The target is a DUF4280 domain-containing protein from Actinomycetes: MSGNLVNGGTSISCPHGGRVVPASAPSSSGVRADGHPVPTAADVFTVVGCRHTVGGVRHPCATVRWTPARGGVLIDGSPVLLDTTPALCFSAALVPQGPPVVAAGASRGVSSR

The starting design is a 93-residue minibinder: HSSSYYKSLTLKIEYKNGRTRTIKFEADKSESISAAVKEEDGRPVLEFKVGGIELEIDLERIKKVSVEVEMESPEEAAEILAEMEKIRKELEQ

This is the structural model for those sequences.
Amino acid sequence: MSGNLVNGGTSISCPHGGRVVPASAPSSSGVRADGHPVPTAADVFTVVGCRHTVGGVRHPCATVRWTPARGGVLIDGSPVLLDTTPALCFSAALVPQGPPVVAAGASRGVSSR
Amino acid sequence: HSSSYYKSLTLKIEYKNGRTRTIKFEADKSESISAAVKEEDGRPVLEFKVGGIELEIDLERIKKVSVEVEMESPEEAAEILAEMEKIRKELEQ
Repeated sequence: MSGNLVNGGTSISCPHGGRVVPASAPSSSGVRADGHPVPTAADVFTVVGCRHTVGGVRHPCATVRWTPARGGVLIDGSPVLLDTTPALCFSAALVPQGPPVVAAGASRGVSSR
Repeated sequence: HSSSYYKSLTLKIEYKNGRTRTIKFEADKSESISAAVKEEDGRPVLEFKVGGIELEIDLERIKKVSVEVEMESPEEAAEILAEMEKIRKELEQ
């Protein structure tokens, strides 16, 4: 499993610029990464601020579903999420809207050669 | 003791209030694993690094830590277990 860990400080957006956030405090509150809580596939993610329309009708993203691969790190039996973890955003009508965009973390300006 | 494969590592943490936390790592290949007790904002935390993932696990009011390691190299398993045993002894004061 490869990728950067998703934590509470990770910028995640829907394909339309809405912000993806955990709906409630993560069940893994005693586990942190970079000072932020670490969500798992057991946590619910919602989208706020999506203004997507189809044919002039509002059709915003509402939720995200993650499909983590087996292996890697599990917290209380639920896998952590990586920026490479497969996922889709869904509207309130459960229509797929495309994958979320996970920023490469709040990385330090590290240059590599 | 140079090369080995980590198959799995499981940390079980029991807190004094009866709450539990289980951290498990499963890998197909050898990954580096390290652990150290550190202080963050005046609270003890376990810094646990595996496979490029770094976690800080809250150790405040911990009652018990159990560690299970599955790997090919007994030497590296012993190193991991020794680090966890040191943490367990420090917390059982």

The site combines a short target strand, Val73 to Ile75, with loops that include Met1, Leu5 and Ser28 to Ala33. The binder's strand 2 pairs with the target backbone between Gly72 and Asp76, while its strand 5 pairs with Gly30 and Arg32. All structures and binding effects here are computed rather than measured. Each variant is built on the parent sequence, the best design up to that point.

What happens with T20Y + I23W + E54Y, which puts aromatic rings on both strands?

Result: Predicted affinity is far lower. In the parent, binder Thr20 grazes target Asp76, Ile23 lies near target Val31 and Val73, and Glu54 brushes target Arg32. The variant cannot be placed reliably, so crowding is only a guess at the cause.

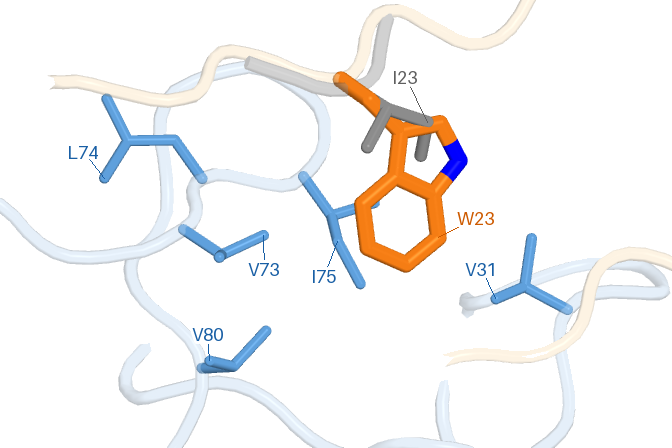
I23W near target Val31, Val73 and Ile75, with the old side chain gray, the new one orange and target residues blue. Only one of the repeated predictions is pictured each time, with dashes for its possible hydrogen bonds; only those that persist from model to model count as bonds in the text.

How does K24T + E26Y, on strand 2, fare?

Result: It is predicted to improve binding and becomes the parent sequence. Both positions keep their backbone hydrogen bonds, and the new Tyr26 also rests against target Gly71, Gly72 and Leu74. Glycines leave flat backbone exposed, which plausibly suits a ring, though the strand-friendly threonine may contribute too.

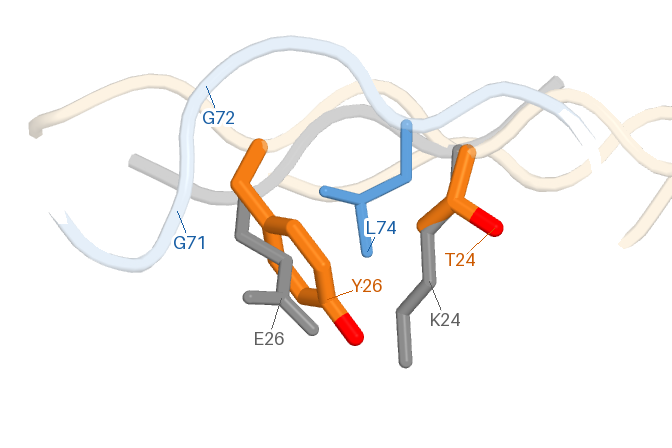
K24T + E26Y beside target Gly71, Gly72 and Leu74.

What does S3E + S32T + I57V do?

Result: Predicted affinity is about the same, and the parent stays. In the binder's loops, Glu3 only brushes target Arg70 and Thr32 makes no lasting contact. On strand 5, valine skims target Gly30 and Val31 as isoleucine does.

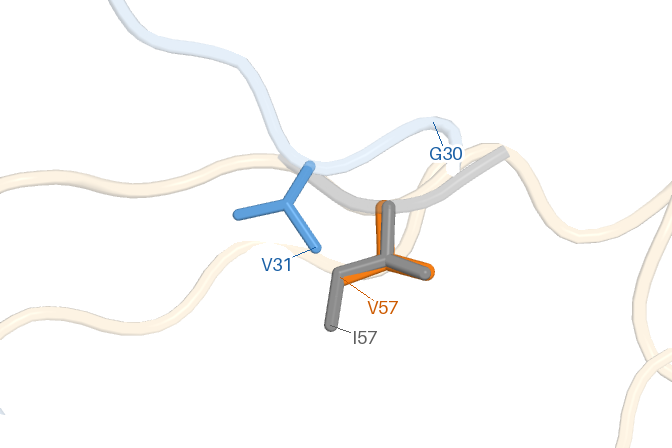
I57V next to target Gly30 and Val31.

What about S30N + L55F, in a loop and strand 5?

Result: This variant is expected to be a weaker binder. Binder position 30 stays off the interface, while Phe55 turns leucine's light contacts into packing against target Leu5, Val31, Val38 and Val73, and reaches Val80. That looks favorable and does not explain the drop, although binder Tyr15 does lose a hydrogen bond to target Ser29.

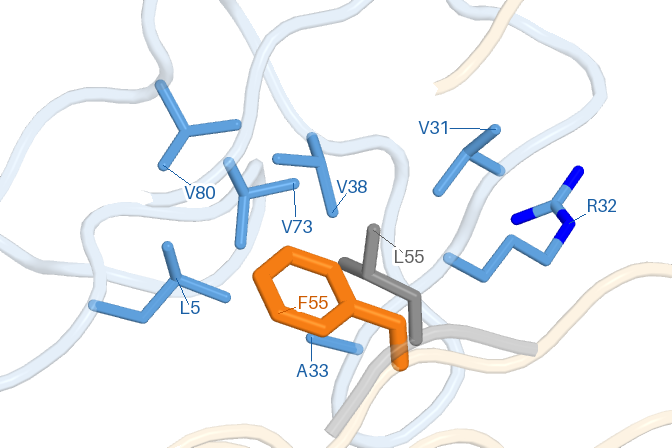
L55F among target Leu5, Val31, Val38, Val73 and Val80.

Does E54Q + E56F + R61H, replacing charges in and after strand 5, change the picture?

Result: The swaps are predicted to be harmless, but are not kept. Binder Gln54 and Phe56 reach target Val110, and Glu56's charge no longer sits near target Asp34. Binder position 61 gives up a faint contact with target Ser28. The apparent gains bring no net benefit.

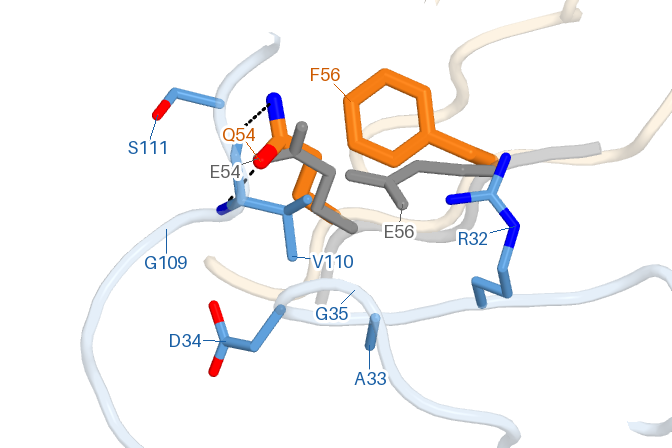
E54Q + E56F near target Arg32, Asp34 and Val110.

What follows from I53E + D58F, both on strand 5?

Result: The pair is expected to reduce affinity sharply, and no dependable binding mode emerges. In the parent, Ile53 nestles against target Met1, Leu5 and Val73, while Asp58 pairs with the backbone of target Gly30. Burying a carboxylate in that greasy patch is a likely problem, but the swaps cannot be separated.

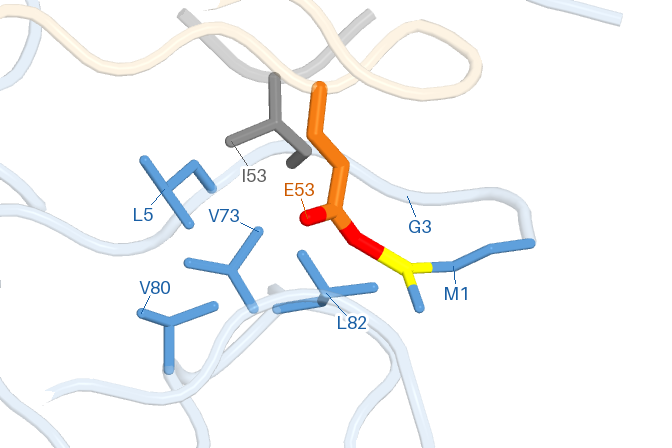
I53E by target Met1, Leu5, Val73 and Leu82.

How does the design respond to Y6P + R21L?

Result: Predicted affinity is higher, and both swaps carry forward. On strand 2, Arg21's salt bridge to target Asp76 and hydrogen bonds to Ser27 and Ser29 give way to leucine packing against target Val31. Binder Pro6 makes no steady contact, but its neighbor Tyr5 now meets target Gly71, and binder Arg19 bonds to target Ser29. Either nonpolar packing or a reshaped loop could be responsible.

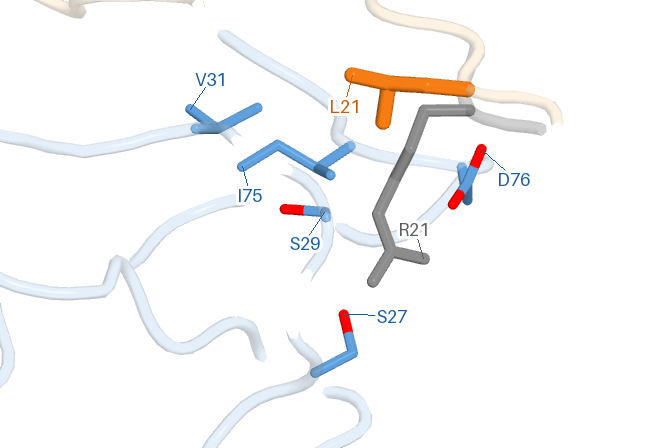
R21L with target Ser27, Ser29, Val31 and Asp76.

What does S3E + I57V do in this new background?

Result: Binding is predicted to be essentially unchanged, so the parent stands. Again binder Glu3 just grazes target Arg70, and Val57 skims target Gly30. Binder Arg19 loses its bond to target Ser29, suggesting that bond is dispensable.

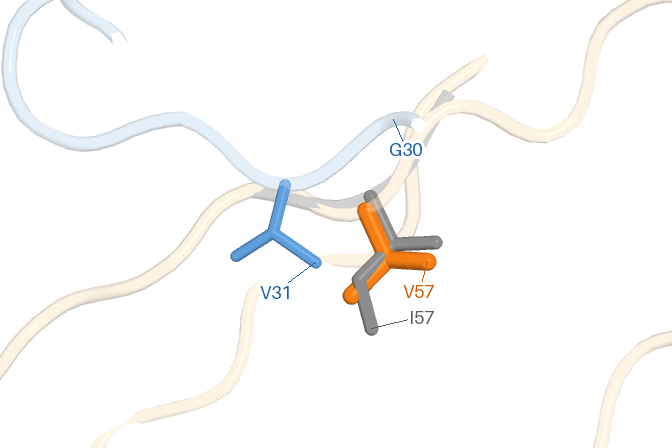
I57V alongside target Gly30 and Val31.

And L21N + T24V, back on strand 2?

Result: The pair is expected to leave affinity about level and is not adopted. Binder Asn21 trades packing against target Val31 for a hydrogen bond to Asp76. Binder Val24 retains the backbone bond to target Leu74, a reminder that strand pairing can survive a change of side chain.

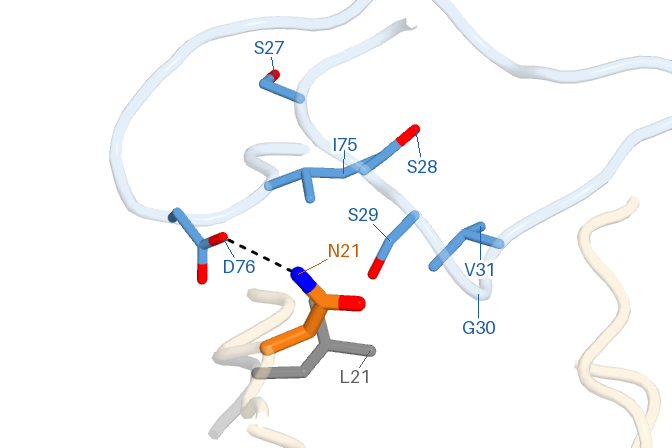
L21N near target Ser29, Val31 and Asp76.

Where does L21V + E31M lead?

Result: It is predicted to impair binding. The shorter Val21 leans on target Ser29 instead of Val31. In a binder loop, Glu31 packs against target Met1 and hydrogen-bonds to its backbone, whereas methionine hardly makes contact. Losing that grip may matter, though the previous variant drops the same bond without penalty.

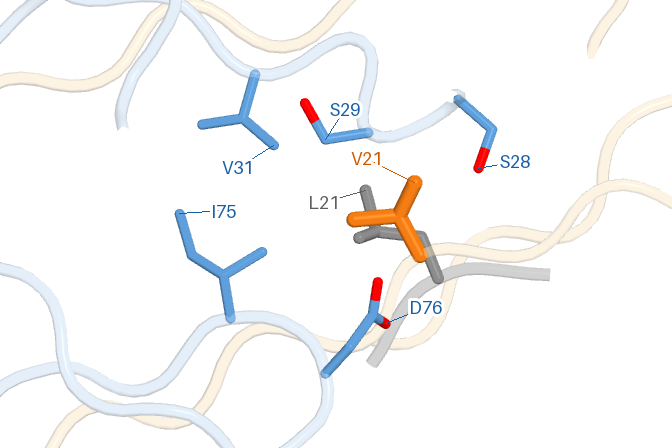
L21V beside target Ser29, Val31 and Ile75.

What comes of the tyrosines in E31Y + D58Y?

Result: Expect a much weaker binder. Binder Tyr58 keeps the backbone bond to target Gly30 and adds packing and a hydrogen bond with Arg32. Binder Tyr31, however, lets go of target Met1, and binder Tyr5 leaves target Gly71. Those losses may outweigh the new contacts.

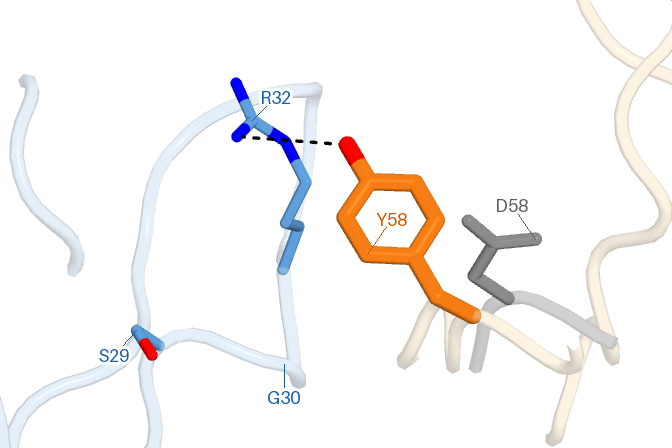
D58Y with target Ser29, Gly30 and Arg32.

What if strand 5 carries smaller side chains, as in I53V + L55V?

Result: Predicted affinity is lower. Binder Val53 still touches target Met1 and Leu5 but no longer reaches Val73 or Leu82, while binder Val55 keeps its contact with target Val31. Valine is probably too short to fill this hydrophobic patch.

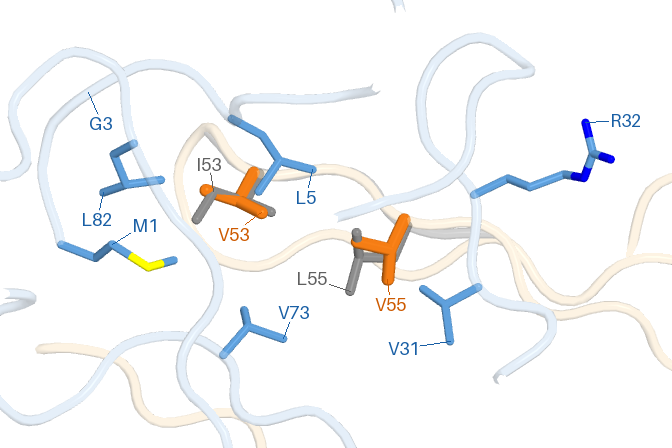
I53V + L55V facing target Met1, Leu5, Val31, Val73 and Leu82.

How about V50A + E56R, on strands 4 and 5?

Result: These swaps are predicted to be very harmful. Binder Ala50 gives up most of valine's contact with target Met1. Binder Arg56 preserves the backbone bond to target Arg32 but brings a like charge beside it, and binder Asp58 unpairs from target Gly30. Lost packing and repulsion are both plausible causes.

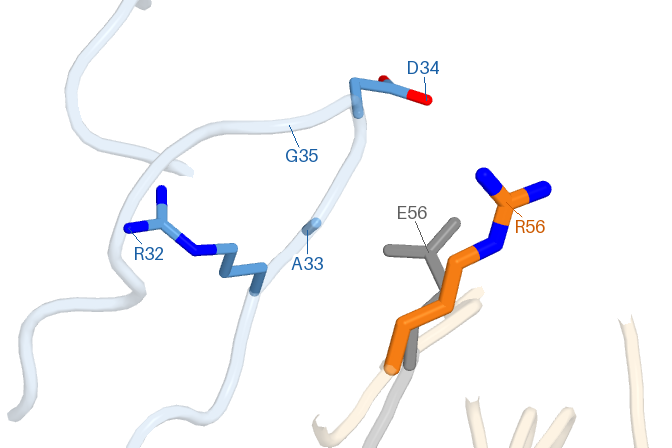
E56R near target Arg32, Ala33 and Asp34.

What is the effect of F25L + I53L + L55F, exchanging hydrophobic residues on strands 2 and 5?

Result: The set is expected to enhance affinity and becomes the parent sequence. Binder Leu25 keeps the contact with target Val73, and Leu53 holds target Met1 and Leu82 while releasing Leu5 and Val73. Binder Phe55 covers those, along with target Val31 and Val38, and binder Phe48 and Ile57 close in on Val31.

Since L55F is predicted to be harmful alongside S30N, context seems to matter. The leucines may make room for the ring, though no variant tests this directly.

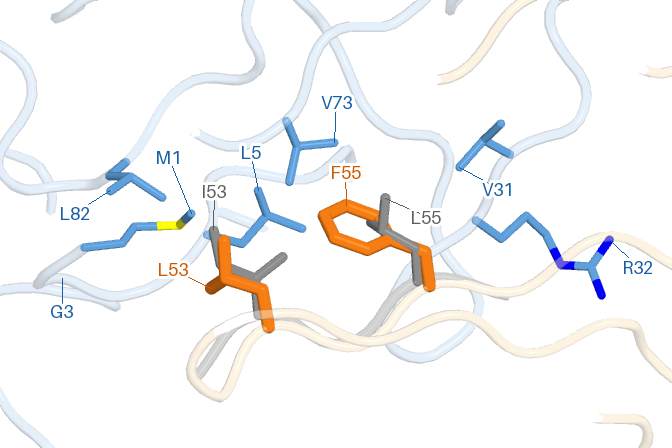
I53L + L55F against target Met1, Leu5, Val31, Val73 and Leu82.

How does L21Y + E31P + F55K compare?

Result: Predicted affinity falls steeply, and the binder finds no convincing position. Lysine puts a charge where binder Phe55 meets target Leu5, Val31, Val38 and Val73, which is probably costly. The other swaps replace the binder residues touching target Ser29 and Met1, and may share the blame.

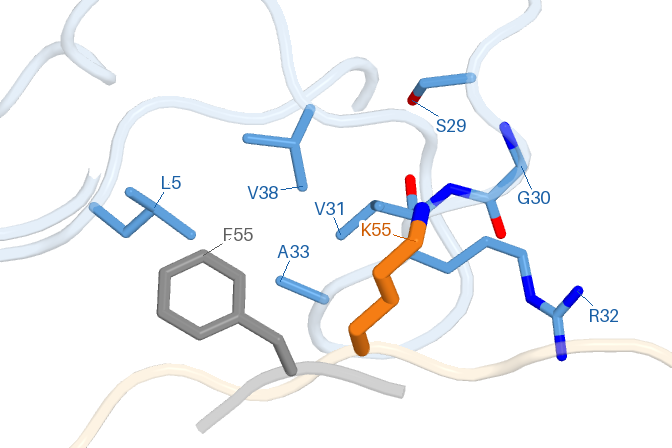
F55K, overlaid on the parent's pose, near target Leu5, Val31 and Val38.

What does Y5S + F55I bring?

Result: It is expected to reduce affinity. Binder Ile55 remains hydrophobic but packs only against target Val31. Binder Ser5 loses tyrosine's contact with target Gly71 and its hydrogen bond to the Arg70 backbone. Both swaps shorten the binder's reach, so either could account for the decline.

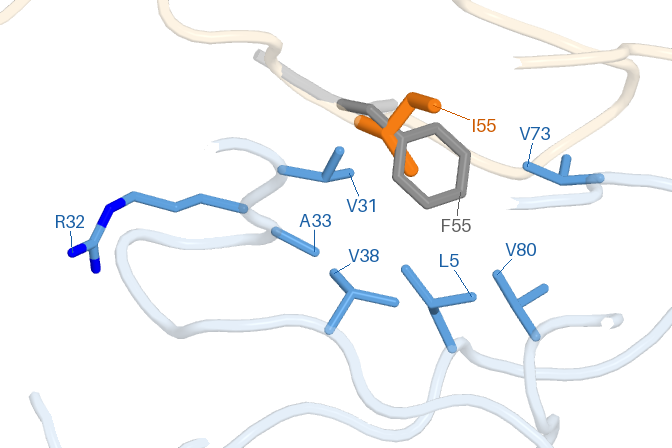
F55I among target Leu5, Val31, Val38 and Val73.

Does Y26Q + R61W make a difference?

Result: The pair is predicted to be neutral, and the parent is retained. Binder Gln26 keeps the backbone bond to target Gly72 and the contact with Gly71, but not Leu74. In a binder loop, Trp61 settles against target Gly30. Either the tyrosine ring is optional or tryptophan compensates.

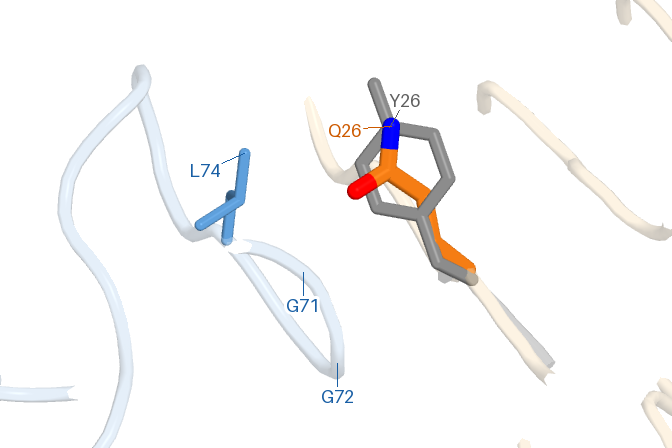
Y26Q beside target Gly71, Gly72 and Leu74.

What happens to strand 2 with T20I + L21P?

Result: The swaps are predicted to impair binding. Binder position 20 still grazes target Asp76 and position 21 still rests on target Ser29, so the contacts offer no explanation. Proline generally fits strands poorly and may strain this one.

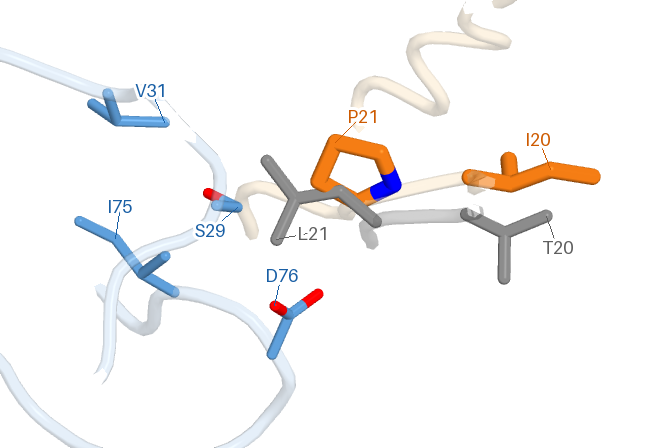
T20I + L21P near target Ser29, Val31 and Asp76.

The best design overall carries Y6P + R21L + K24T + F25L + E26Y + I53L + L55F. Its interface is modelled with confidence, and its predicted affinity is far higher than the starting design's.

Its sequence is: HSSSYPKSLTLKIEYKNGRTLTITLYADKSESISAAVKEEDGRPVLEFKVGGLEFEIDLERIKKVSVEVEMESPEEAAEILAEMEKIRKELEQ

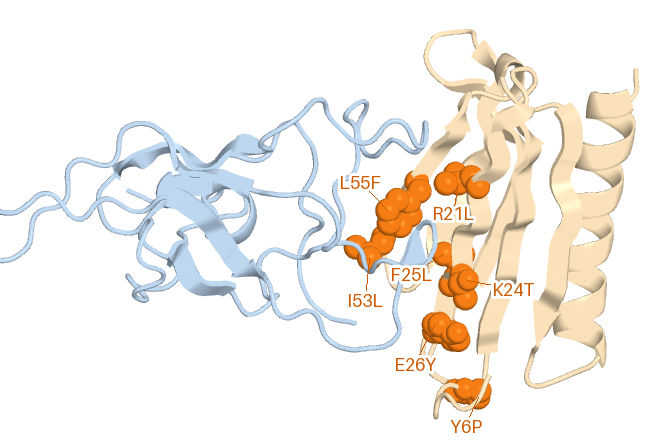
The final complex, with the target pale blue, the binder pale orange and side chains that differ from the start as orange spheres.

For this target, the predictions favor backbone pairing on either side of a well-filled hydrophobic patch. Binder positions 22, 24 and 26 pair with target Asp76, Leu74 and Gly72, and position 56 pairs with target Arg32. Between them, the favored combination is leucine at binder positions 25 and 53 with phenylalanine at 55, covering target Met1, Leu5, Val31, Val38, Val73 and Leu82, supported by binder Phe48 and Ile57. These side chains are best chosen as a group.

At the rim, the predictions favor keeping binder Glu31 and Val50 near target Met1, and binder Tyr5 near target Gly71. In the combinations tried, they allow the binder leucine or asparagine at 21, threonine or valine at 24, and tyrosine or glutamine at 26. They disfavor variants with charged or undersized residues at 53 and 55, proline at 21, arginine at 56, or bulky rings at 23 and 58, though each of those swaps appears only alongside others.